# A nanobody against a Prevotella DUF5043 protein, mutation by mutation

We begin with a nanobody that has no settled place on its target: the model cannot say with confidence how it sits. That target is a DUF5043 domain-containing protein from Prevotella sp. KH2C16. All structures and binding outcomes here are computational predictions, not measured in any experiment.

Here is the target: MKPRAFLLILSLFLLSLPLRAQTNYYQTTKDFHEDGYVYRCETYGGSGYLQLYNLNNKYIHVSQKYLATGKNVPMYDMTEEFEKENWTKPKCYSIVNNAFTKEQTESCRGHTLGIELYINSETGKVMEVSFDFVNFGPFAYIPVSVFRKIETQLIEGVWFVPTEGGRKLNYISLYWNQELGTQIHK

And here is the starting nanobody: QVQLVESGGGLVQAGGSLRLSCAASESIHDKYYMGWFRQAPGPEREFVATINWGGDDTYYRNSVKGRFTISRDNAKNTVYLQMNNMKPEDTAVYYCAALRKGSSLNDENLLYWGQGTQVTVSS

Computed backbone of the complex, before any changes:
């Protein structure tokens, strides 16, 4: 192989490499000071799992409790906390899906985003939102602004009807894992 | 996705002991509790025991209190069920679960199940 041909082959190989800078935002516990809000990424003991949330959230580390006694709700208690309604699941999924670009959606295929809502037990309004995912997966490359958009739209656009059991609690919790692009039909 | 693999099941005589293990394929988020459920031939899977990530919040089915102990080793992504003074009514398929307290848009998002391990207690 002539020296010029080798340099050309090496140059073509280097040009074929992905030149995109990919930032893993969420490797360690830290705060993100954005324009108008602060987010915290909180990592768990080397597991790679993290929780990402608005630093203004007040329930992020507060256990669910019965208002009457102050005692923790047993984790095996599966009593429904809000009425199931036909519109809330499609709306929640749509808000999450629409926050990502087509490219971001494709890069996250086969992986799930965890979303938790902290809901006012009297009014059924969404008070706070948190996210969870692994920092070695594709969601680790998604900037905070995308999650902030989801938070804002969930707080503004979704509400629930508390059950009698839900009204007994300091807050209602709703959680789901979502693969991006999942469509909820009828 | 987290996969849970149980081990340690088998045949034991009444009054005997077994220790079940459940290994998670990856680290579990600390919002999840780990637990054991069991299903005998019949209609219902029943709760046995749960433990939070920190190990300080444990719950037991009344019929197993004082006989069974749940514990966890977060460094190994493993939860254990020590079963002592076993009785024929403890015979079941035992399932490890990772569960998250609350309501869900998808019930399967609150619970991840292992494939189960058979425990048989002979009289």

Numbering runs sequentially along each chain, without an antibody scheme. At each step, a script mutates the parent, meaning the best nanobody so far, and the effect on binding is computed.

## 1. His29Ser + Ser103Leu

We trade a CDR1 histidine for a small serine, and a CDR3 serine for a greasy leucine. Neither original residue has a partner we can name. The pair ranks lower, so the parent stays. The mutant has no reliable pose either, which leaves the drop unexplained.

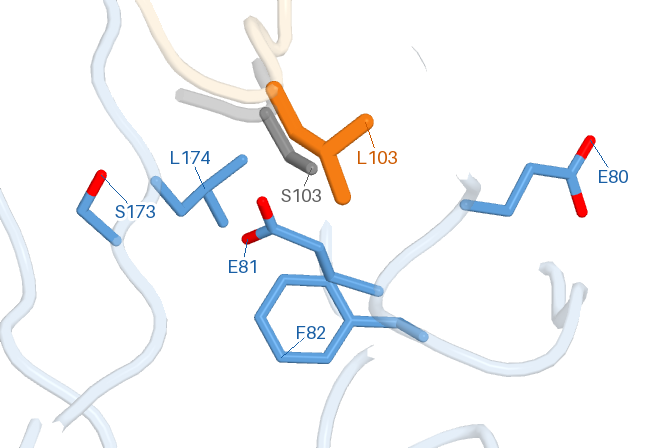
Ser103Leu is shown near target Glu81, Phe82 and Leu174, with the old side chain gray, the new one orange and target residues blue. Each close-up shows one of several predicted models, with close polar atoms joined by dashes; a bond that most other predictions lack is treated as absent in the text.

## 2. Glu26Lys + Lys31Phe

Within CDR1, whose contacts are unknown, we reverse one charge and replace another with an aromatic ring. The calculation disfavors this, and we discard it. The placement remains uncertain, and we cannot tell which mutation is responsible.

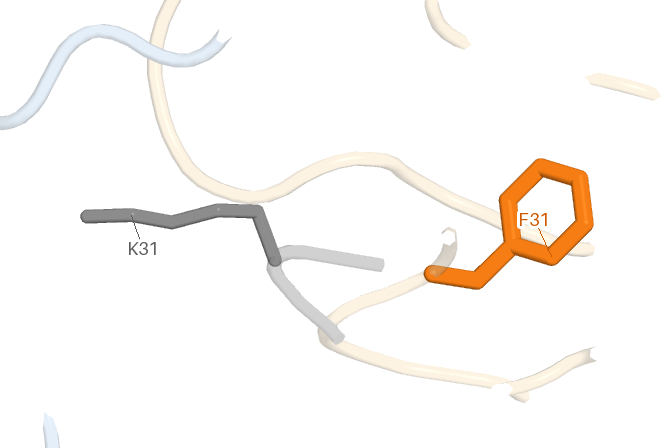
Lys31Phe is shown with the old binder laid onto the new pose and no target residue close enough to draw.

## 3. Leu105Arg

Now a single CDR3 leucine, with no established partner, becomes a long, positively charged arginine. This is predicted to be harmful, and leucine stays. The position may prefer a hydrophobic side chain, but with no dependable pose that is a guess.

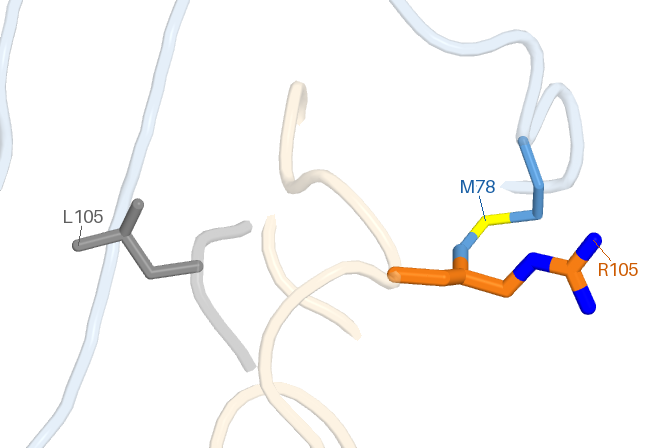
Leu105Arg appears beside target Met78, with the old binder overlaid on the new pose.

## 4. Ser103Asp + Leu110Ile

Here we add a negative charge to the still unplaced CDR3 and move the branch point of a hydrophobic side chain. By the model, this nanobody is less likely to bind, so we keep the parent. No trustworthy contacts emerge to tell us why.

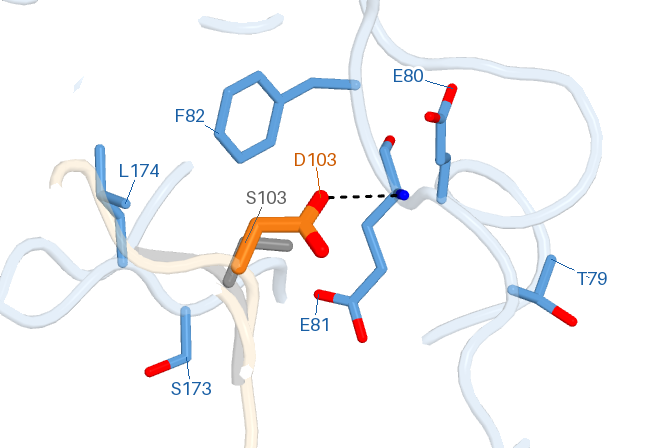
Ser103Asp is drawn with target residues including Glu80, Glu81 and Phe82.

## 5. Ser104Thr + Leu105Ile

Two CDR3 neighbors, neither with a defined contact, both become beta-branched. The result ranks lower and is set aside. Branching close to the backbone restricts a loop's shape, which might matter here, although the pose is too uncertain to check.

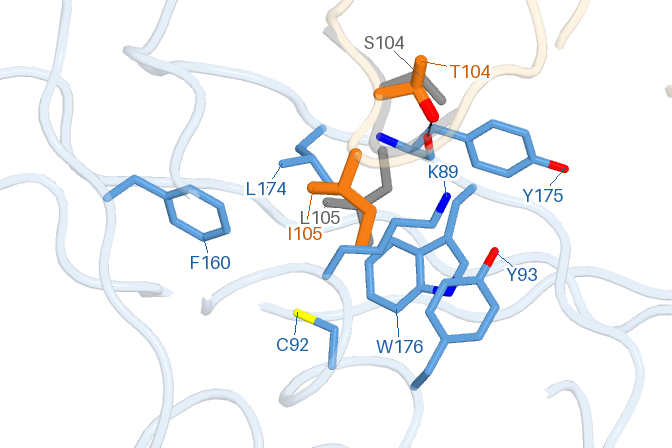
Ser104Thr + Leu105Ile is drawn with target residues including Lys89, Tyr93, Tyr175 and Trp176.

## 6. Leu105Arg + Asn109Met

Arginine returns at binder position 105, now with a flexible methionine replacing a polar CDR3 asparagine. Again we have no starting contacts to go on. The combination is disfavored by the calculation, and the parent stands. Methionine does not rescue the arginine variant, and the nanobody still finds no definite site.

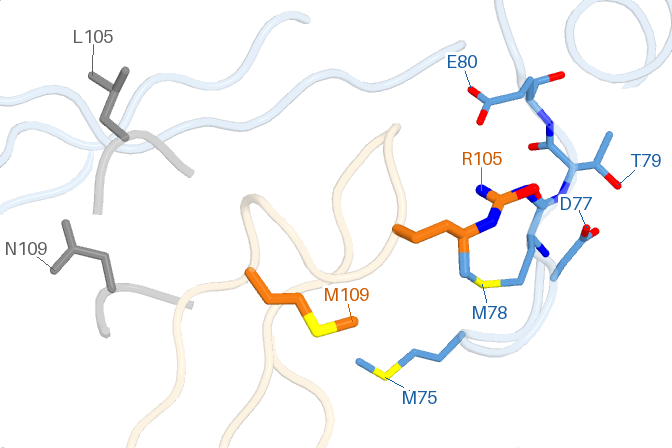
Leu105Arg + Asn109Met appears near target Met75, Asp77 and Met78, with the old binder overlaid on the new pose.

## 7. Lys101Arg

This CDR3 mutation keeps the positive charge but changes the group that carries it. The lysine has no assignable partner. The mutant is more likely to bind, by the model, and becomes the parent.

We now have a pose to read. Binder Arg101 lies against target Val73 and Met75, hydrogen-bonds to the backbone of target Asp77, and forms a salt bridge with target Glu81. Since lysine is also positive, the gain probably comes from arginine's reach and its flat guanidinium group, which donates hydrogen bonds in several directions.

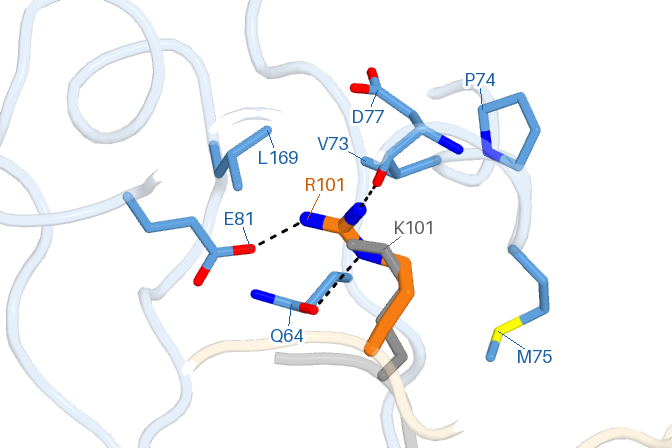
Lys101Arg is shown among target residues including Gln64, Val73, Met75, Asp77 and Glu81.

## 8. Ile28Phe + Tyr32Phe

Back in CDR1, two residues with no consistent target contact both become phenylalanine. This is predicted to be helpful, and we carry both forward.

Each ring only grazes target Tyr49, while over in CDR3, binder Asn106 comes to rest against target Trp176. Such light ring contacts hardly explain the gain, so the mutations may work partly by adjusting how the loops sit.

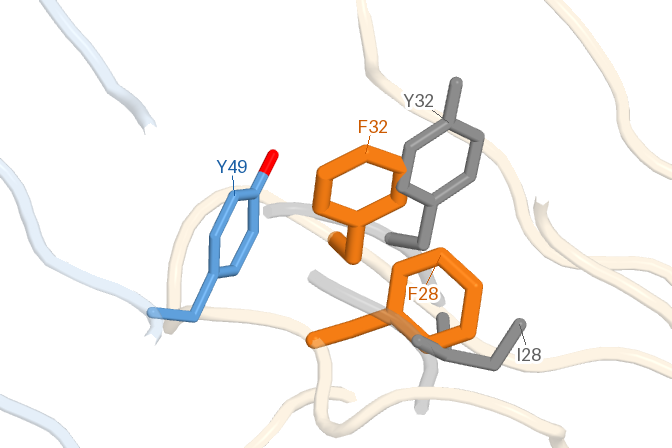
Ile28Phe + Tyr32Phe is shown beside target Tyr49.

## 9. Asp107Glu + Leu110Val

We lengthen an acidic side chain and shorten a hydrophobic one, at CDR3 positions that do not steadily touch the target. The pair ranks higher and gives us a new parent.

The pose shifts. Binder Glu107 brushes target Asn177, and the backbone of binder Val110 hydrogen-bonds to that same asparagine. Binder His29 gains hydrogen bonds to target Tyr49 and Gln51, and binder Asp57 meets target Pro74. In exchange, contacts with target His61, Met75 and Phe82 are lost. The benefit plausibly lies in this repositioning, since the new side chains touch so little.

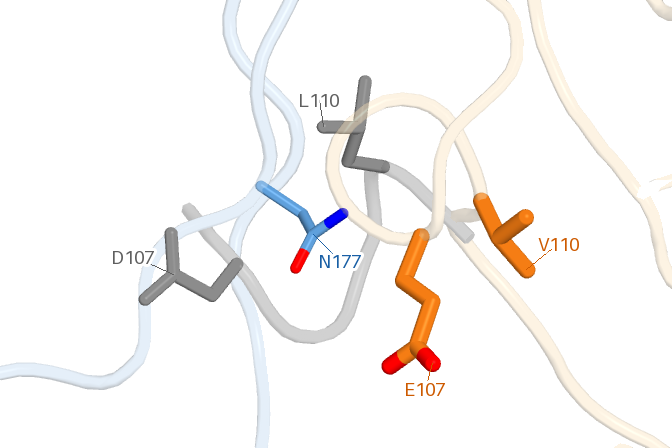
Asp107Glu + Leu110Val appears near target Asn177, with the old binder overlaid on the new pose.

## 10. Tyr59Phe + Leu105Phe

In the parent, CDR2 Tyr59 rests against target Met75, Tyr76 and Met78, and CDR3 Leu105 touches the same methionines. Both become phenylalanine. The calculation favors the pair, and we keep it.

Binder Phe59 retains only target Tyr76. Binder Phe105 occupies a different site altogether, among the target's helical Thr88, Lys89, Cys92 and Tyr93 and its strand residues Leu174 and Trp176, with a backbone hydrogen bond to that lysine. Meanwhile, binder His29 switches its hydrogen bonding to target Asp132, and binder Ser27 and Asp30 bond to the target's Tyr44 backbone and His61, respectively. A ring filling the space between helix and strand is the likeliest explanation, though this step does not separate the mutations.

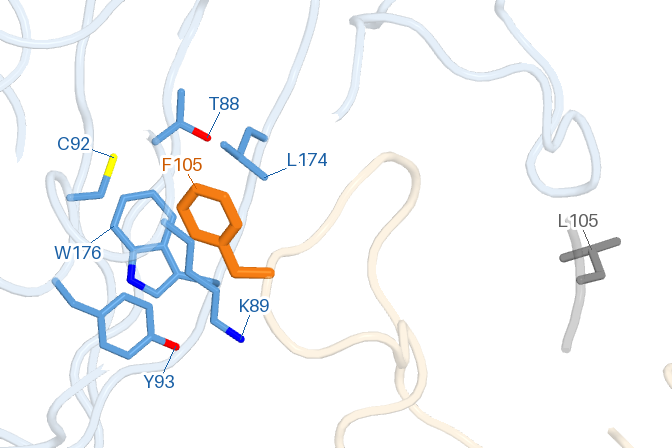
Leu105Phe is shown among target Thr88, Lys89, Cys92, Tyr93, Leu174 and Trp176, with the old binder overlaid on the new pose.

## 11. Phe105Leu + Asn106Asp

We turn the ring between helix and strand back into leucine. We also put a charge on binder Asn106, which lies against target Trp176 and hydrogen-bonds to the backbone of target Asn177. By the model, this variant is far less likely to bind, and the parent stays.

Binder Leu105 falls back onto target Met75, Asp106 holds no lasting contact, and CDR1 loses bonds to target Tyr44 and His61. That fits the ring acting as an anchor, but losing the asparagine may contribute too.

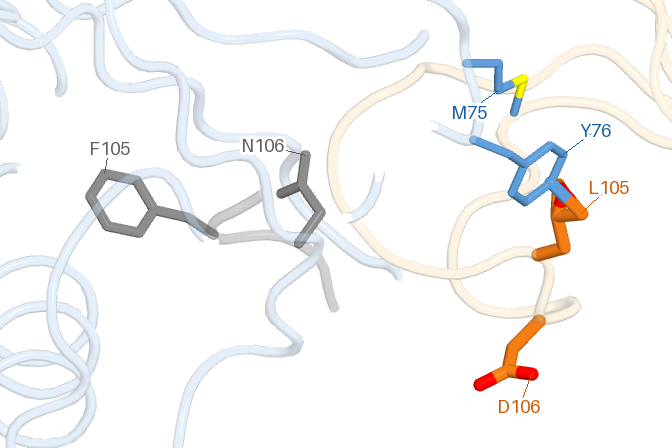
Phe105Leu + Asn106Asp appears near target Met75 and Tyr76, with the old binder overlaid on the new pose.

## 12. Phe28Tyr + Lys31Tyr

Binder Phe28 leans on target Tyr49. Binder Lys31 forms a salt bridge with target Glu116, hydrogen-bonds to the target's Ile60 backbone and lies along its Tyr118. With tyrosine at both positions, the design ranks far lower and is dropped.

The model can no longer place the nanobody reliably. Tyrosine cannot replace lysine's charge pairing, which is a plausible cause, although the added hydroxyl at binder position 28 could also interfere.

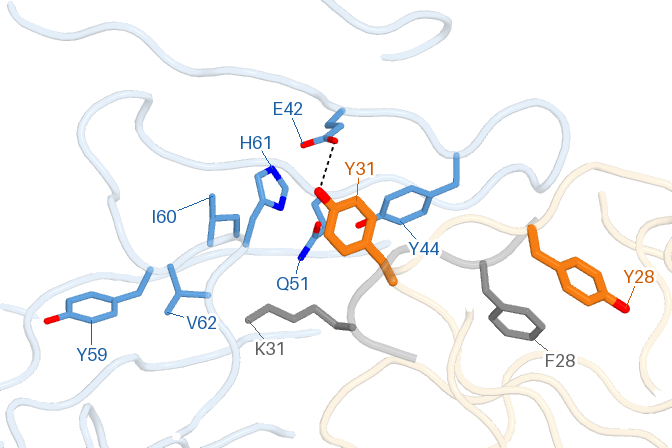
Phe28Tyr + Lys31Tyr is drawn with target residues including Tyr44, Gln51, Ile60 and His61.

## 13. Phe59Tyr + Leu111Asp

Binder Phe59, which touches target Tyr76, regains its hydroxyl. CDR3 Leu111, which just skims target Tyr175 and Asn177, becomes aspartate. The calculation strongly disfavors the pair, so we keep neither.

Binder Tyr59 still meets target Tyr76, and binder Asp111 sits against target Tyr175 and hydrogen-bonds to target Asn177. Farther away, binder Ser27 loses its bond to the target's Tyr44 backbone. These contacts alone do not explain so large a drop.

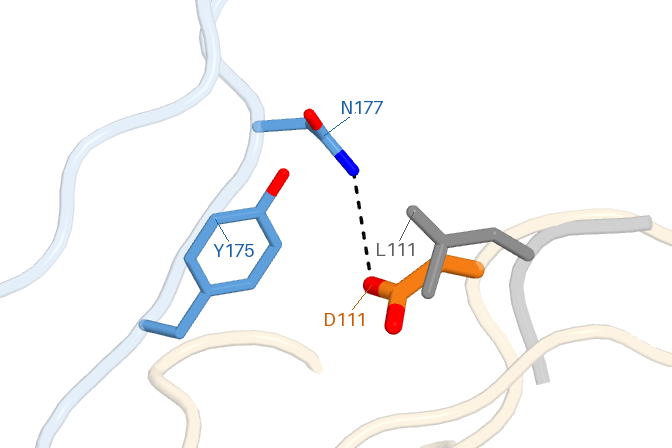
Leu111Asp is shown beside target Tyr175 and Asn177.

## 14. Asn106Asp + Leu111Asp

Now aspartate replaces both binder Asn106, the partner of target Trp176 and Asn177, and the lightly touching Leu111. This is predicted to be harmful, and the parent is unchanged.

Binder Asp106 only grazes target Lys89 and Tyr93, and Asp111 scarcely reaches target Tyr175. Binder Ser103 gains a backbone bond to target Ser173, but binder Phe105 loses its bond to target Lys89 and its packing against Tyr93. Aspartate lacks asparagine's side-chain hydrogen-bond donor, which may loosen this stretch of CDR3.

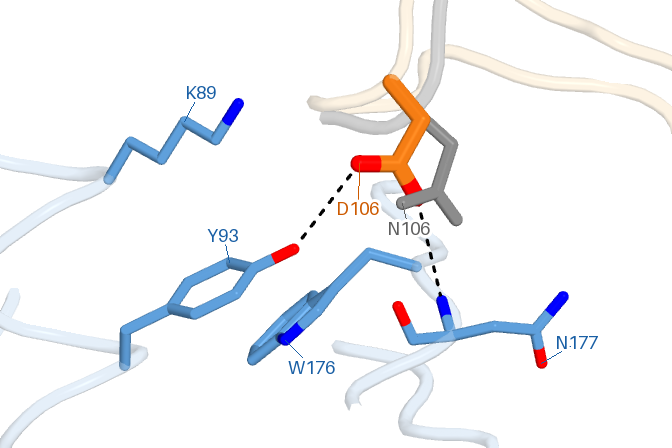
Asn106Asp is shown with target Lys89, Tyr93, Trp176 and Asn177.

## 15. Leu111Asp

Here we change only binder Leu111, with its faint contact to target Tyr175 and Asn177. The mutant ranks far lower, and leucine stays.

The aspartate packs against target Tyr175 and bonds to target Asn177, yet binder Ser27 and Arg101 lose their hydrogen bonds to the target's Tyr44 backbone and Gln64, respectively. So this mutation alone suffices for a large loss. The charge may be costly to strip of water, or it may disturb the loops: the Ser27 bond disappears in every Asp111 variant. Why the loss is smaller alongside Asn106Asp remains unclear.

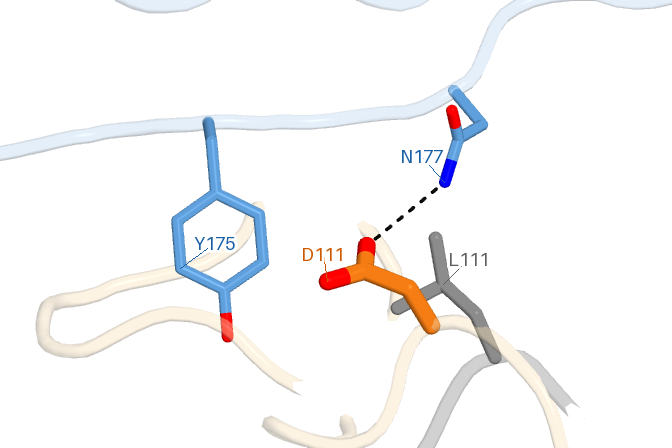
The single mutation Leu111Asp is drawn with target Tyr175 and Asn177.

## What this target wants from a binder

The best design is the parent from step 10, carrying Ile28Phe + Tyr32Phe + Tyr59Phe + Lys101Arg + Leu105Phe + Asp107Glu + Leu110Val. It ranks far higher than the start, and its interface is predicted with confidence.

Here is its sequence: QVQLVESGGGLVQAGGSLRLSCAASESFHDKFYMGWFRQAPGPEREFVATINWGGDDTFYRNSVKGRFTISRDNAKNTVYLQMNNMKPEDTAVYYCAALRRGSSFNEENVLYWGQGTQVTVSS

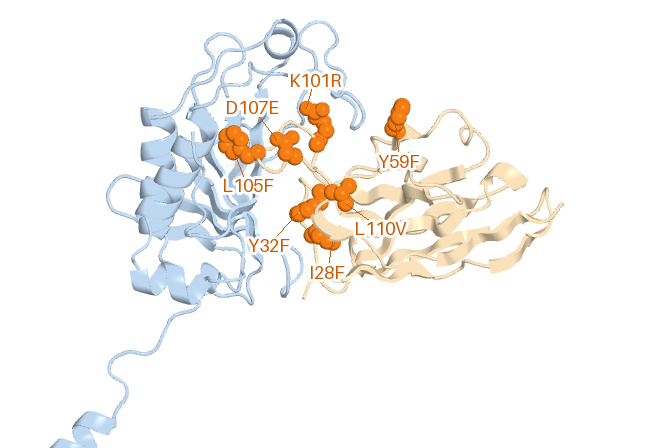
The whole final complex is shown with the target pale blue, the binder pale orange and the side chains that differ from the start as orange spheres.

The predictions favor an interface carried by CDR3 and CDR1. In CDR3, they favor arginine at 101, reaching target Glu81, and this is the only gain traced to a single mutation. Paired mutations point to phenylalanine at 105, between the target's helix and strand, and a neutral amide at 106, beside target Trp176. Binder Arg100, never varied, adds salt bridges to target Glu116 and Asp132.

In CDR1, the favored design sets phenylalanines 28 and 32 against target Tyr49 and keeps a positive Lys31 facing target Glu116. From CDR2, Phe59 rests on target Tyr76.

The predictions argue against aspartate at binder position 111 and, with less certain attribution, against aspartate at 106, a return to leucine at 105, and tyrosines at 28 and 31 together. They favor keeping both main loops seated, even over gaining a new local hydrogen bond.